# Nanobody design against a Spirochaetota anti-sigma factor antagonist

The starting design was a 120-residue nanobody (VHH) with no reliably defined position on its target, an anti-sigma factor antagonist from Spirochaetota. All structures and binding outcomes described here were computed, not measured.

Target sequence: MEEVMGLQTEKKGDIVIIYLQGRLDVHKSLEVEQDINEIIEKGEKNIIFNLKELSYLSSSGLRVFIATLRKLKEINGLLKIAEIQANVAKIFKIVEFDDIFEMYNTTEEALKSF

Starting nanobody sequence: QVQLQESGGGLVQAGGSLRLSCAASGSSISLMNMGWYRQAPGKQRELVAHSAPSGRTTYADSVKGRFTISRDNAKNTVYLQMNSLKPEDTAVYYCNAHYYDVGLIKYDYWGQGTQVTVSS

Structure prediction before any mutation:
Amino acid sequence: MEEVMGLQTEKKGDIVIIYLQGRLDVHKSLEVEQDINEIIEKGEKNIIFNLKELSYLSSSGLRVFIATLRKLKEINGLLKIAEIQANVAKIFKIVEFDDIFEMYNTTEEALKSF
Amino acid sequence: QVQLQESGGGLVQAGGSLRLSCAASGSSISLMNMGWYRQAPGKQRELVAHSAPSGRTTYADSVKGRFTISRDNAKNTVYLQMNSLKPEDTAVYYCNAHYYDVGLIKYDYWGQGTQVTVSS
């Protein structure tokens, strides 16, 4: 288990698991997006967002998901979502993010889907 | 603003095929929900096929196995391949695009429609 600029990450082969934790409010979203961008700029193309510990998501937090997906699509990379919790899943459903993102109940399932 | 323009409709004999196109302009469709709907005279508009940005597709039971929705993000275009056409498929076919921005607003766009007529 590693940290990259405050993000908890884990690498499995050519896949990086990024753990999004706590509250993704306006301030945290800016920091997280910057950290994710640096990971991608270092050459990581295959990312799982693990949301097991994500308890809150603002509109700025939703933008982190879209911005990351767009950035990865530009370089033929992939973004997958794992272990979303019920309260955050409700927000995803309202904005139809469950139609945009590949979502898995477990990180293991997400890993196998590559 | 997204504008949608359908093409490819026409008159075809039963058992024949048509390919509908929906060209989008104004924004990329890569993160939009795209769909084909149809409306026959005197009937409600119904979903025919849906393509999610994730790659998931769904179809009305009446067209499963005969119709295929696909998208070409580079051309900003969605297609409906219609095979084994039946007179019951006669309708005006409409392209739809929608998405939610990260705020609260749903953006929902419709084309003008293209007529498909299947003769027996």

Residues are numbered sequentially along each chain, not by an antibody scheme. Each variant carried one nanobody substitution and was compared with the baseline, meaning the best design at that point.

1. Changing Asp101 to Arg in CDR3 lowered computed binding. The substitution replaced a short acidic side chain with a long basic one. Neither this variant nor the starting design could be placed reliably on the target, so contacts did not explain the decline.

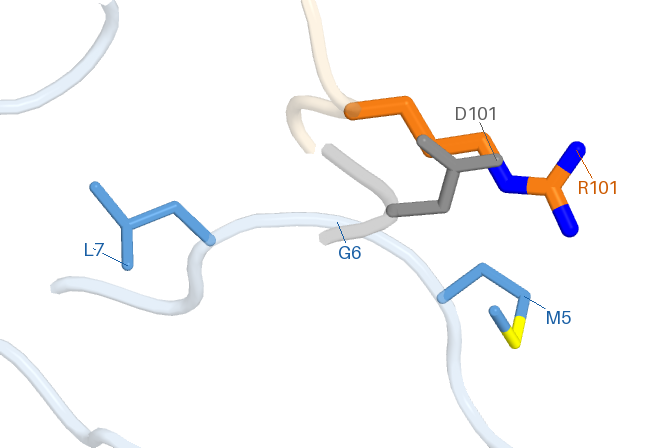
Asp101 to Arg, with the old binder laid onto the new pose, showing the old side chain in gray, the new one in orange and target Met5, Gly6 and Leu7 in blue. Throughout, dashed lines are the polar contacts of just the one model drawn; some don't hold up in repeat predictions, and the text doesn't count them.

2. Leu31 to Phe in CDR1 ranked lower than the baseline. The side chain stayed hydrophobic but became larger and aromatic. With the complex uncertain before and after, the loss could not be traced to any particular clash.

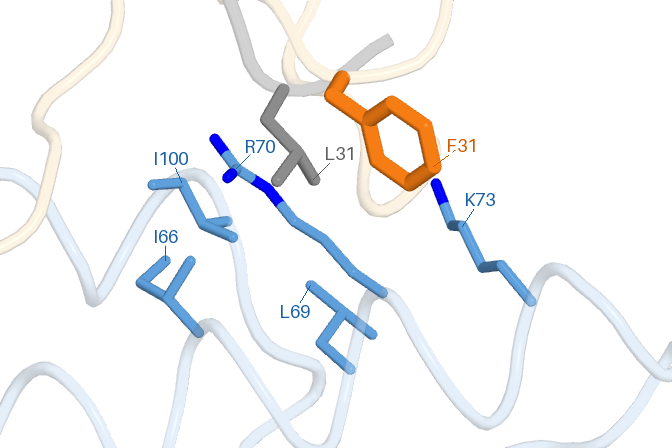
Leu31 to Phe, with target Ile66, Leu69, Arg70, Lys73 and Ile100.

3. Leu31 to Ile was predicted to diminish binding. Isoleucine has the same size as leucine but branches closer to the backbone. The position may therefore have been sensitive to shape, although there was still no dependable pose against which to check this.

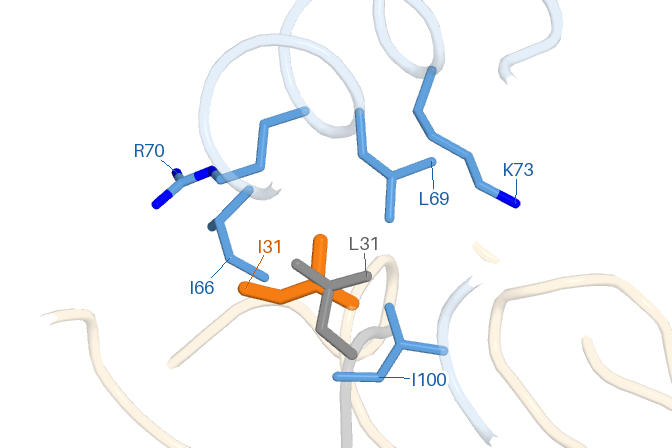
Leu31 to Ile, with target Ile66, Leu69, Arg70, Lys73 and Ile100.

4. With Leu31 to Asn, computed binding went down. A polar amide replaced the hydrocarbon, and the placement remained unresolved. Leucine had outranked aromatic, isomeric and polar alternatives, and the starting design stayed as the baseline.

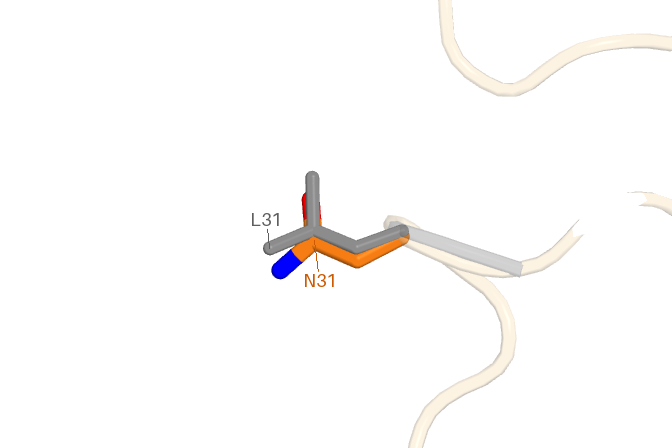
Leu31 to Asn, with the old binder laid onto the new pose and no target residue near enough to draw.

5. Pro53 to Val in CDR2 was predicted to boost binding and became the baseline. The nanobody now took a well-defined position, with Val53 lying against target Ile100 and forming a backbone-to-backbone hydrogen bond with target Asp99. Proline lacks an amide hydrogen and restricts the main chain, so valine plausibly freed the loop to pair with the target while supplying a hydrophobic contact. In this pose, CDR2 met the target around the helical residues Asp99 and Ile100, and CDR3 reached the helical surface from target Ser59 to Arg70.

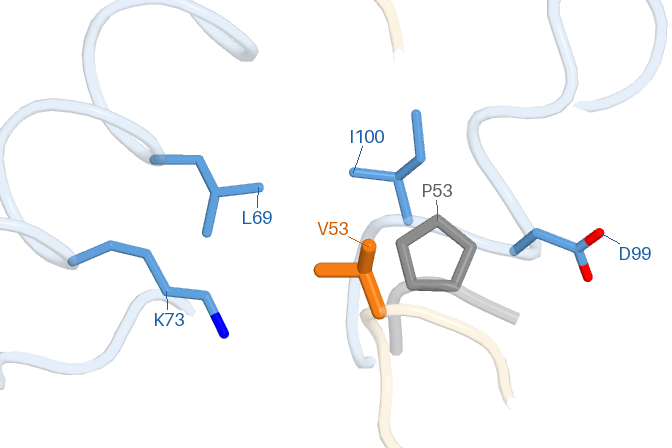
Pro53 to Val, with target Leu69, Lys73, Asp99 and Ile100.

6. Ser54 to Pro in CDR2 was predicted to be severely damaging. The serine had made main-chain hydrogen bonds with target Asp99 and Ile100, bonded to the Asp99 backbone through its hydroxyl, and rested against target Phe101 and Glu102. The variant lost its defined pose. Proline offers neither a hydroxyl nor a backbone NH, which probably disrupted this network.

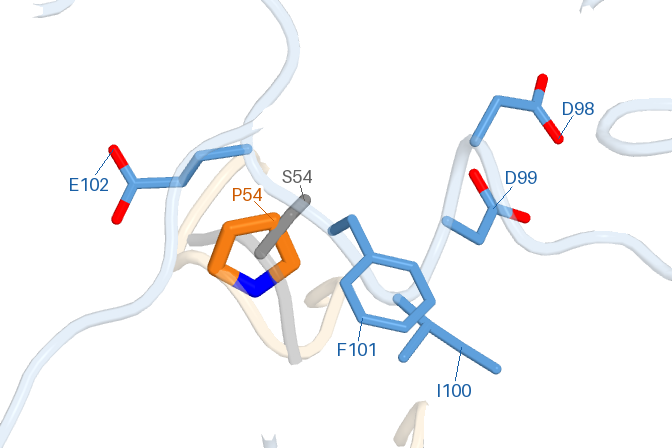
Ser54 to Pro, with target Asp98 through Glu102.

7. Leu104 to Gln in CDR3 was predicted to be tolerated, ranking about level with the baseline, and was not kept. Leucine had contacted target Ser59, Leu62, Arg63 and Phe97, whereas glutamine only grazed target Leu62 and Val95. Elsewhere, binder Leu31 gained contact with target Leu69, and binder Val102 with target Arg63. Binder Ser54 lost its contact with target Glu102, and binder Tyr100 its hydrogen bond to the target Val95 backbone. These gains and losses may have roughly cancelled.

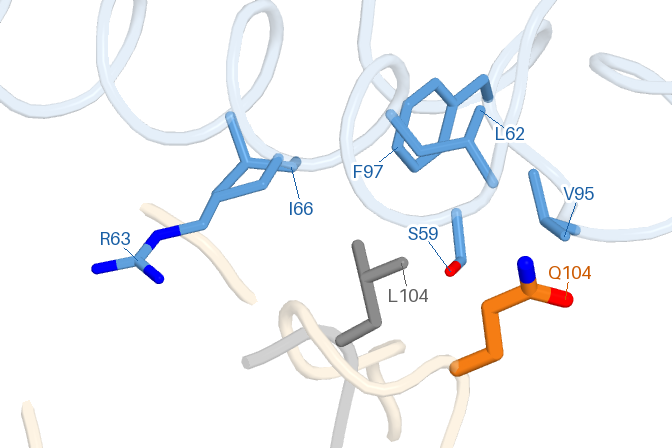
Leu104 to Gln, with target Ser59, Leu62, Arg63, Ile66, Val95 and Phe97.

8. The Ser54 to His variant ranked lower. Serine's hydrogen bonds to target Asp99 and Ile100 gave way to an uncertain pose. Histidine can form hydrogen bonds too, but its ring may have been too bulky, or poorly oriented, where the two backbones ran so close together.

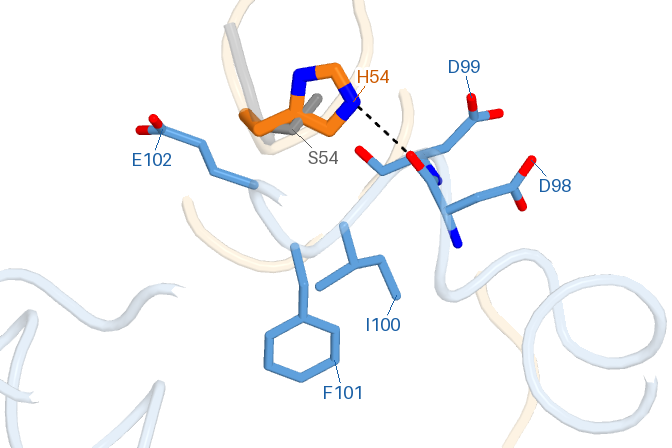
Ser54 to His, with target Asp98 through Glu102.

9. Leu104 to Arg reduced computed binding. The leucine had occupied a patch that included target Leu62, Phe97 and Arg63, and the variant could not be positioned with confidence. Since glutamine had been tolerated, losing leucine seemed an insufficient explanation. A long, positively charged side chain near target Arg63 was the likelier problem.

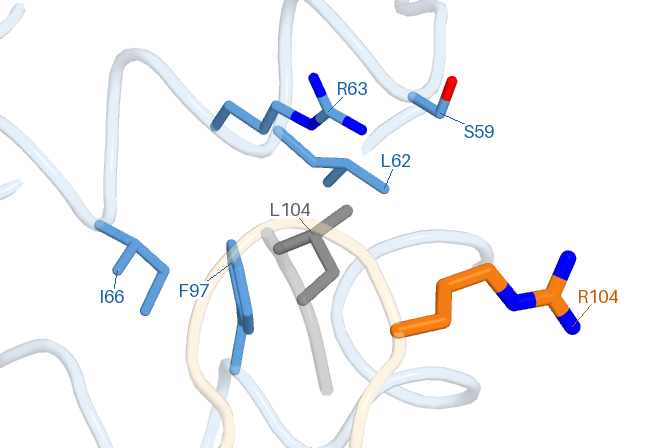
Leu104 to Arg, laid onto the earlier design's pose, with target Ser59, Leu62, Arg63, Ile66 and Phe97.

10. Tyr100 to Phe in CDR3 left computed binding essentially unchanged, and the baseline kept tyrosine. Removing the hydroxyl removed the hydrogen bond to the target Val95 backbone. The ring still lay against target Val95 and Ile100 and also met target Glu96, suggesting that it mattered more than the hydroxyl in this baseline.

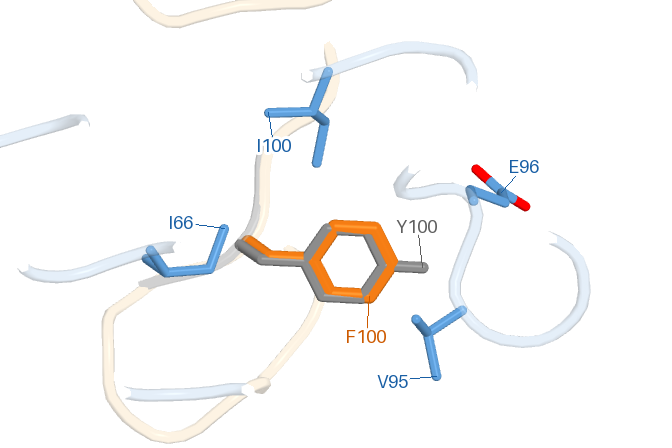
Tyr100 to Phe, with target Ile66, Val95, Glu96 and Ile100.

11. Tyr100 to Glu sent computed binding sharply down. The aromatic ring that had covered target Val95 and Ile100 was gone, and no reliable pose remained. Unlike phenylalanine, glutamate probably gave up that hydrophobic contact while also bringing negative charge toward target Glu96 and Asp99.

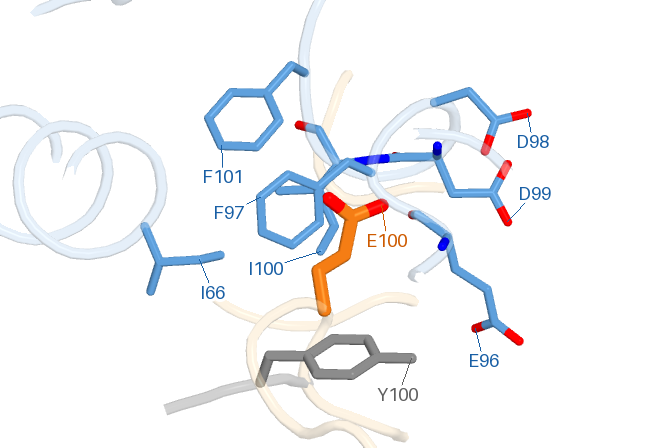
Tyr100 to Glu, laid onto the earlier design's pose, with target Ile66 and Glu96 through Phe101.

12. Asn33 to Tyr in CDR1 ranked far below the baseline. Asparagine had only brushed target Asp99 and Ile100, yet with tyrosine the nanobody had no settled placement. The large, rigid ring may have exceeded the space available, since a light contact does not guarantee much spare room.

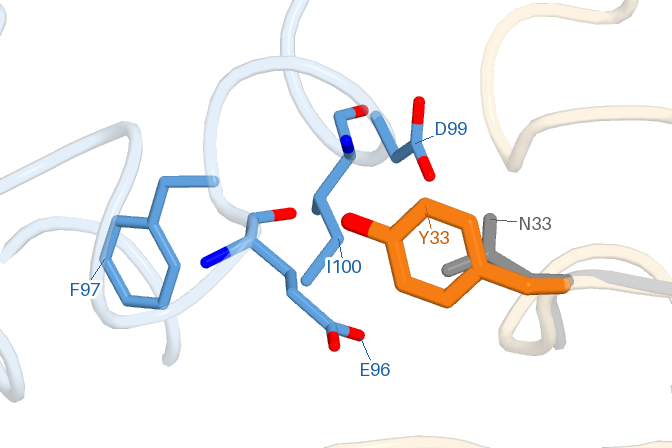
Asn33 to Tyr, laid onto the earlier design's pose, with target Glu96, Phe97, Asp99 and Ile100.

13. Changing Arg56 to Ser in CDR2 was predicted to diminish binding. Arginine had formed a salt bridge with target Asp99, which a short, neutral serine could not reproduce, and the pose became uncertain. Charge pairing at this acidic patch appeared to help hold CDR2 in place.

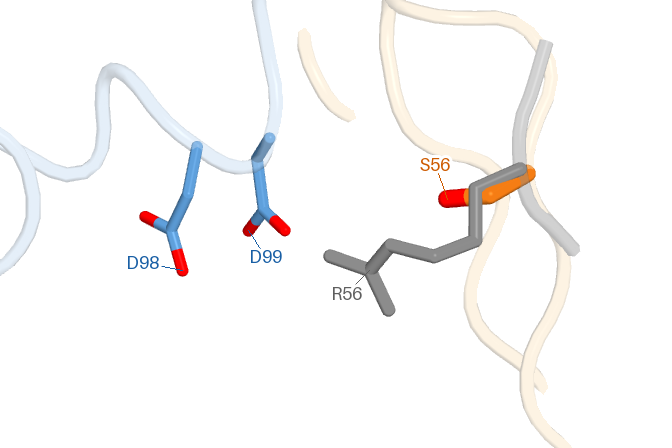
Arg56 to Ser, with target Asp98 and Asp99.

14. Val102 to Asp in CDR3 was predicted to be damaging. Valine had sat against target Ala67, while the variant gave no trustworthy arrangement. Although target Arg63 and Arg70 flank that alanine, the immediate contact was nonpolar, and stripping water from a carboxylate there may have cost more than the nearby charges repaid.

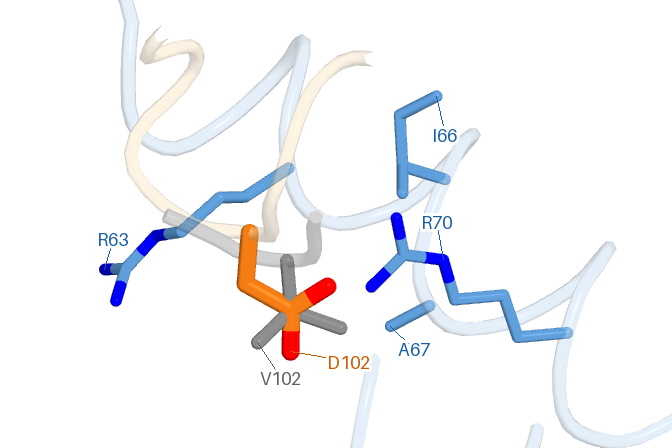
Val102 to Asp, with target Arg63, Ile66, Ala67 and Arg70.

15. With Ala52 to His in CDR2, computed binding fell steeply. The alanine had fitted against target Asp99, right beside the backbone pairing made by binder residues 53 and 54. The variant lacked a defined pose, possibly because a ring in place of a methyl group pushed the main chains apart.

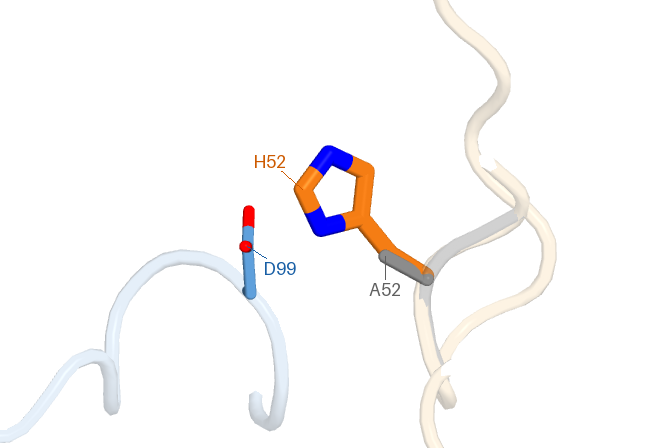
Ala52 to His, laid onto the earlier design's pose, with target Asp99.

16. The Asp101 to Ile variant ranked much lower. Aspartate had made only glancing contact with target Ile66 and Arg70, which did not account for so large a drop or for the loss of a reliable pose. Both arginine and isoleucine had now ranked below it, on different baselines. The aspartate may have supported the shape of CDR3 or complemented the charge of target Arg70 from a distance.

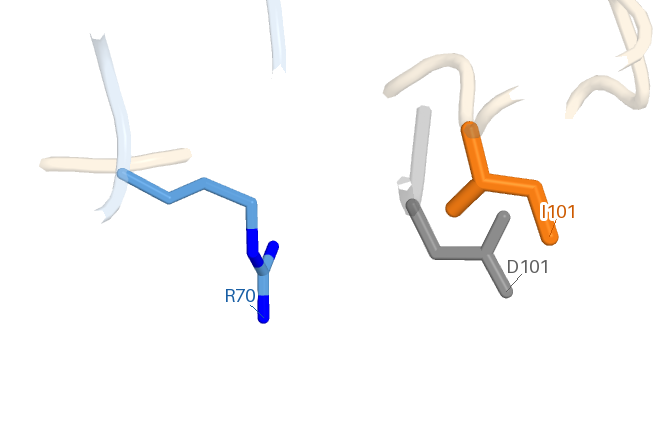
Asp101 to Ile, laid onto the earlier design's pose, with target Arg70.

17. Val53 to Ala lowered computed binding. Alanine could in principle keep the main-chain hydrogen bond with target Asp99, but it offered less surface to target Ile100, and the placement became doubtful. Valine's advantage over proline therefore probably involved its side chain as well as its backbone.

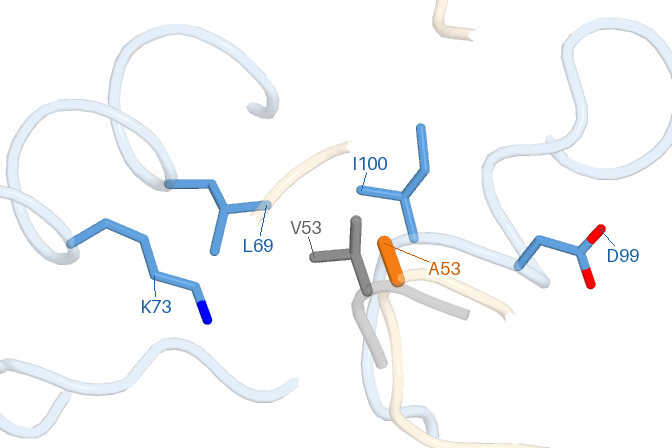
Val53 to Ala, with target Leu69, Lys73, Asp99 and Ile100.

18. Ser54 to Asn was predicted to be highly advantageous and joined Val53 in the baseline. Asparagine kept the main-chain hydrogen bond with target Asp99, though not the one with target Ile100, and lay against target Asp99, Phe101 and Glu102. Where the serine hydroxyl had bonded to the backbone of target Asp99, the amide reached the backbones of target Asp98 and Phe101. Binder Leu31 also gained contact with target Leu69. With both a donor and an acceptor on a compact side chain, asparagine seemed well suited to bridging the backbone groups exposed where the target helix passes into a loop.

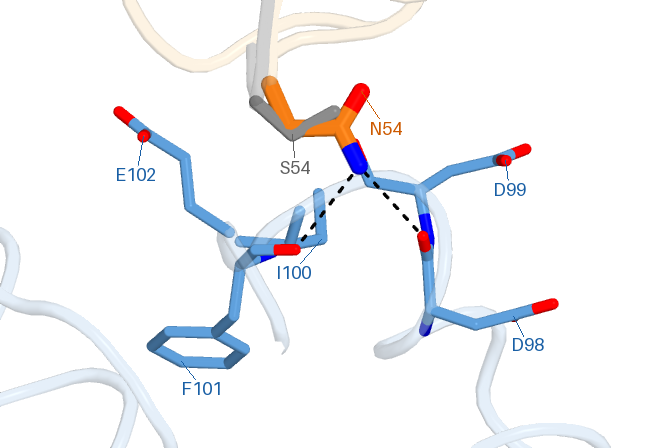
Ser54 to Asn, with target Asp98 through Glu102.

19. Asn33 to Leu raised computed binding greatly and was carried forward. In this baseline, asparagine had only skimmed target Glu96, Asp99 and Ile100, whereas leucine nestled against them. CDR3 gained contacts as well: binder Tyr100 hydrogen-bonded to target Glu96 and, through its backbone, to target Arg70, while binder Val102 picked up contact with target Ala67. Leucine probably filled a gap that asparagine left open and tyrosine overfilled, and some of the benefit may have come from a better-seated CDR3.

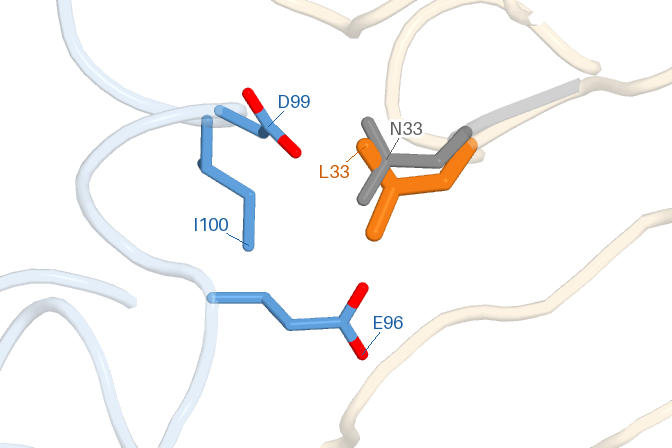
Asn33 to Leu, with target Glu96, Asp99 and Ile100.

The best design overall combined Pro53 to Val, Ser54 to Asn and Asn33 to Leu. It ranked far higher than the starting design, and its interface was predicted with confidence.

Final nanobody sequence: QVQLQESGGGLVQAGGSLRLSCAASGSSISLMLMGWYRQAPGKQRELVAHSAVNGRTTYADSVKGRFTISRDNAKNTVYLQMNSLKPEDTAVYYCNAHYYDVGLIKYDYWGQGTQVTVSS

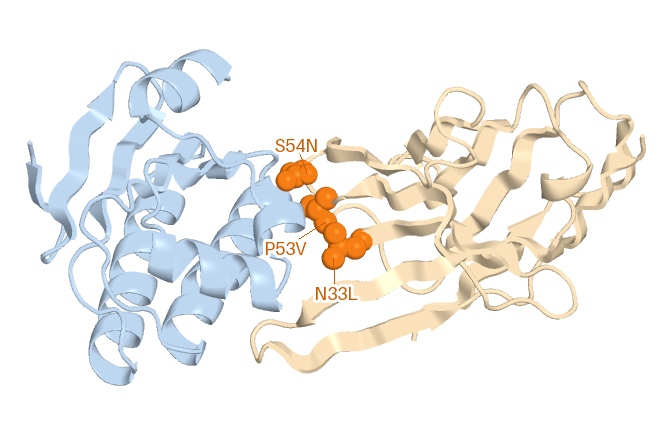
The whole final complex, with the target in pale blue, the binder in pale orange and the side chains that differ from the start as orange spheres.

The predictions favored a binder anchored by CDR2 on the target stretch from Asp98 to Glu102. On the binder, this called for a small Ala52, a hydrophobic Val53 whose backbone could pair with the target, and a compact, hydrogen-bonding Asn54. Binder Arg56 supplied positive charge and, in the final model, formed salt bridges with target Asp98 and Asp99.

Around that anchor, the predictions mostly favored hydrophobic side chains of fitting shape. In CDR1, Leu33 covered target Glu96, Asp99 and Ile100, and Leu31 lay against target Leu69, Arg70 and Lys73. In CDR3, an aromatic residue was preferred at position 100, a nonpolar Val102 against target Arg63 and Ala67, and aspartate at 101 despite its sparse contacts. Phenylalanine had matched binder Tyr100, but only before the hydrogen bond to target Glu96 appeared. Binder His98 also bonded to that glutamate and was never varied. Binder Leu104, against target Leu62 and Phe97, was more forgiving and had tolerated neutral glutamine.

The binder substitutions to avoid, by these predictions, were bulky rings at 33, 52 or 54, proline at 53 or 54, and smaller side chains at 53 or 56. Negative charge at 100 or 102 and positive charge at 104 were also disfavored, as was every replacement tried for Leu31 and Asp101.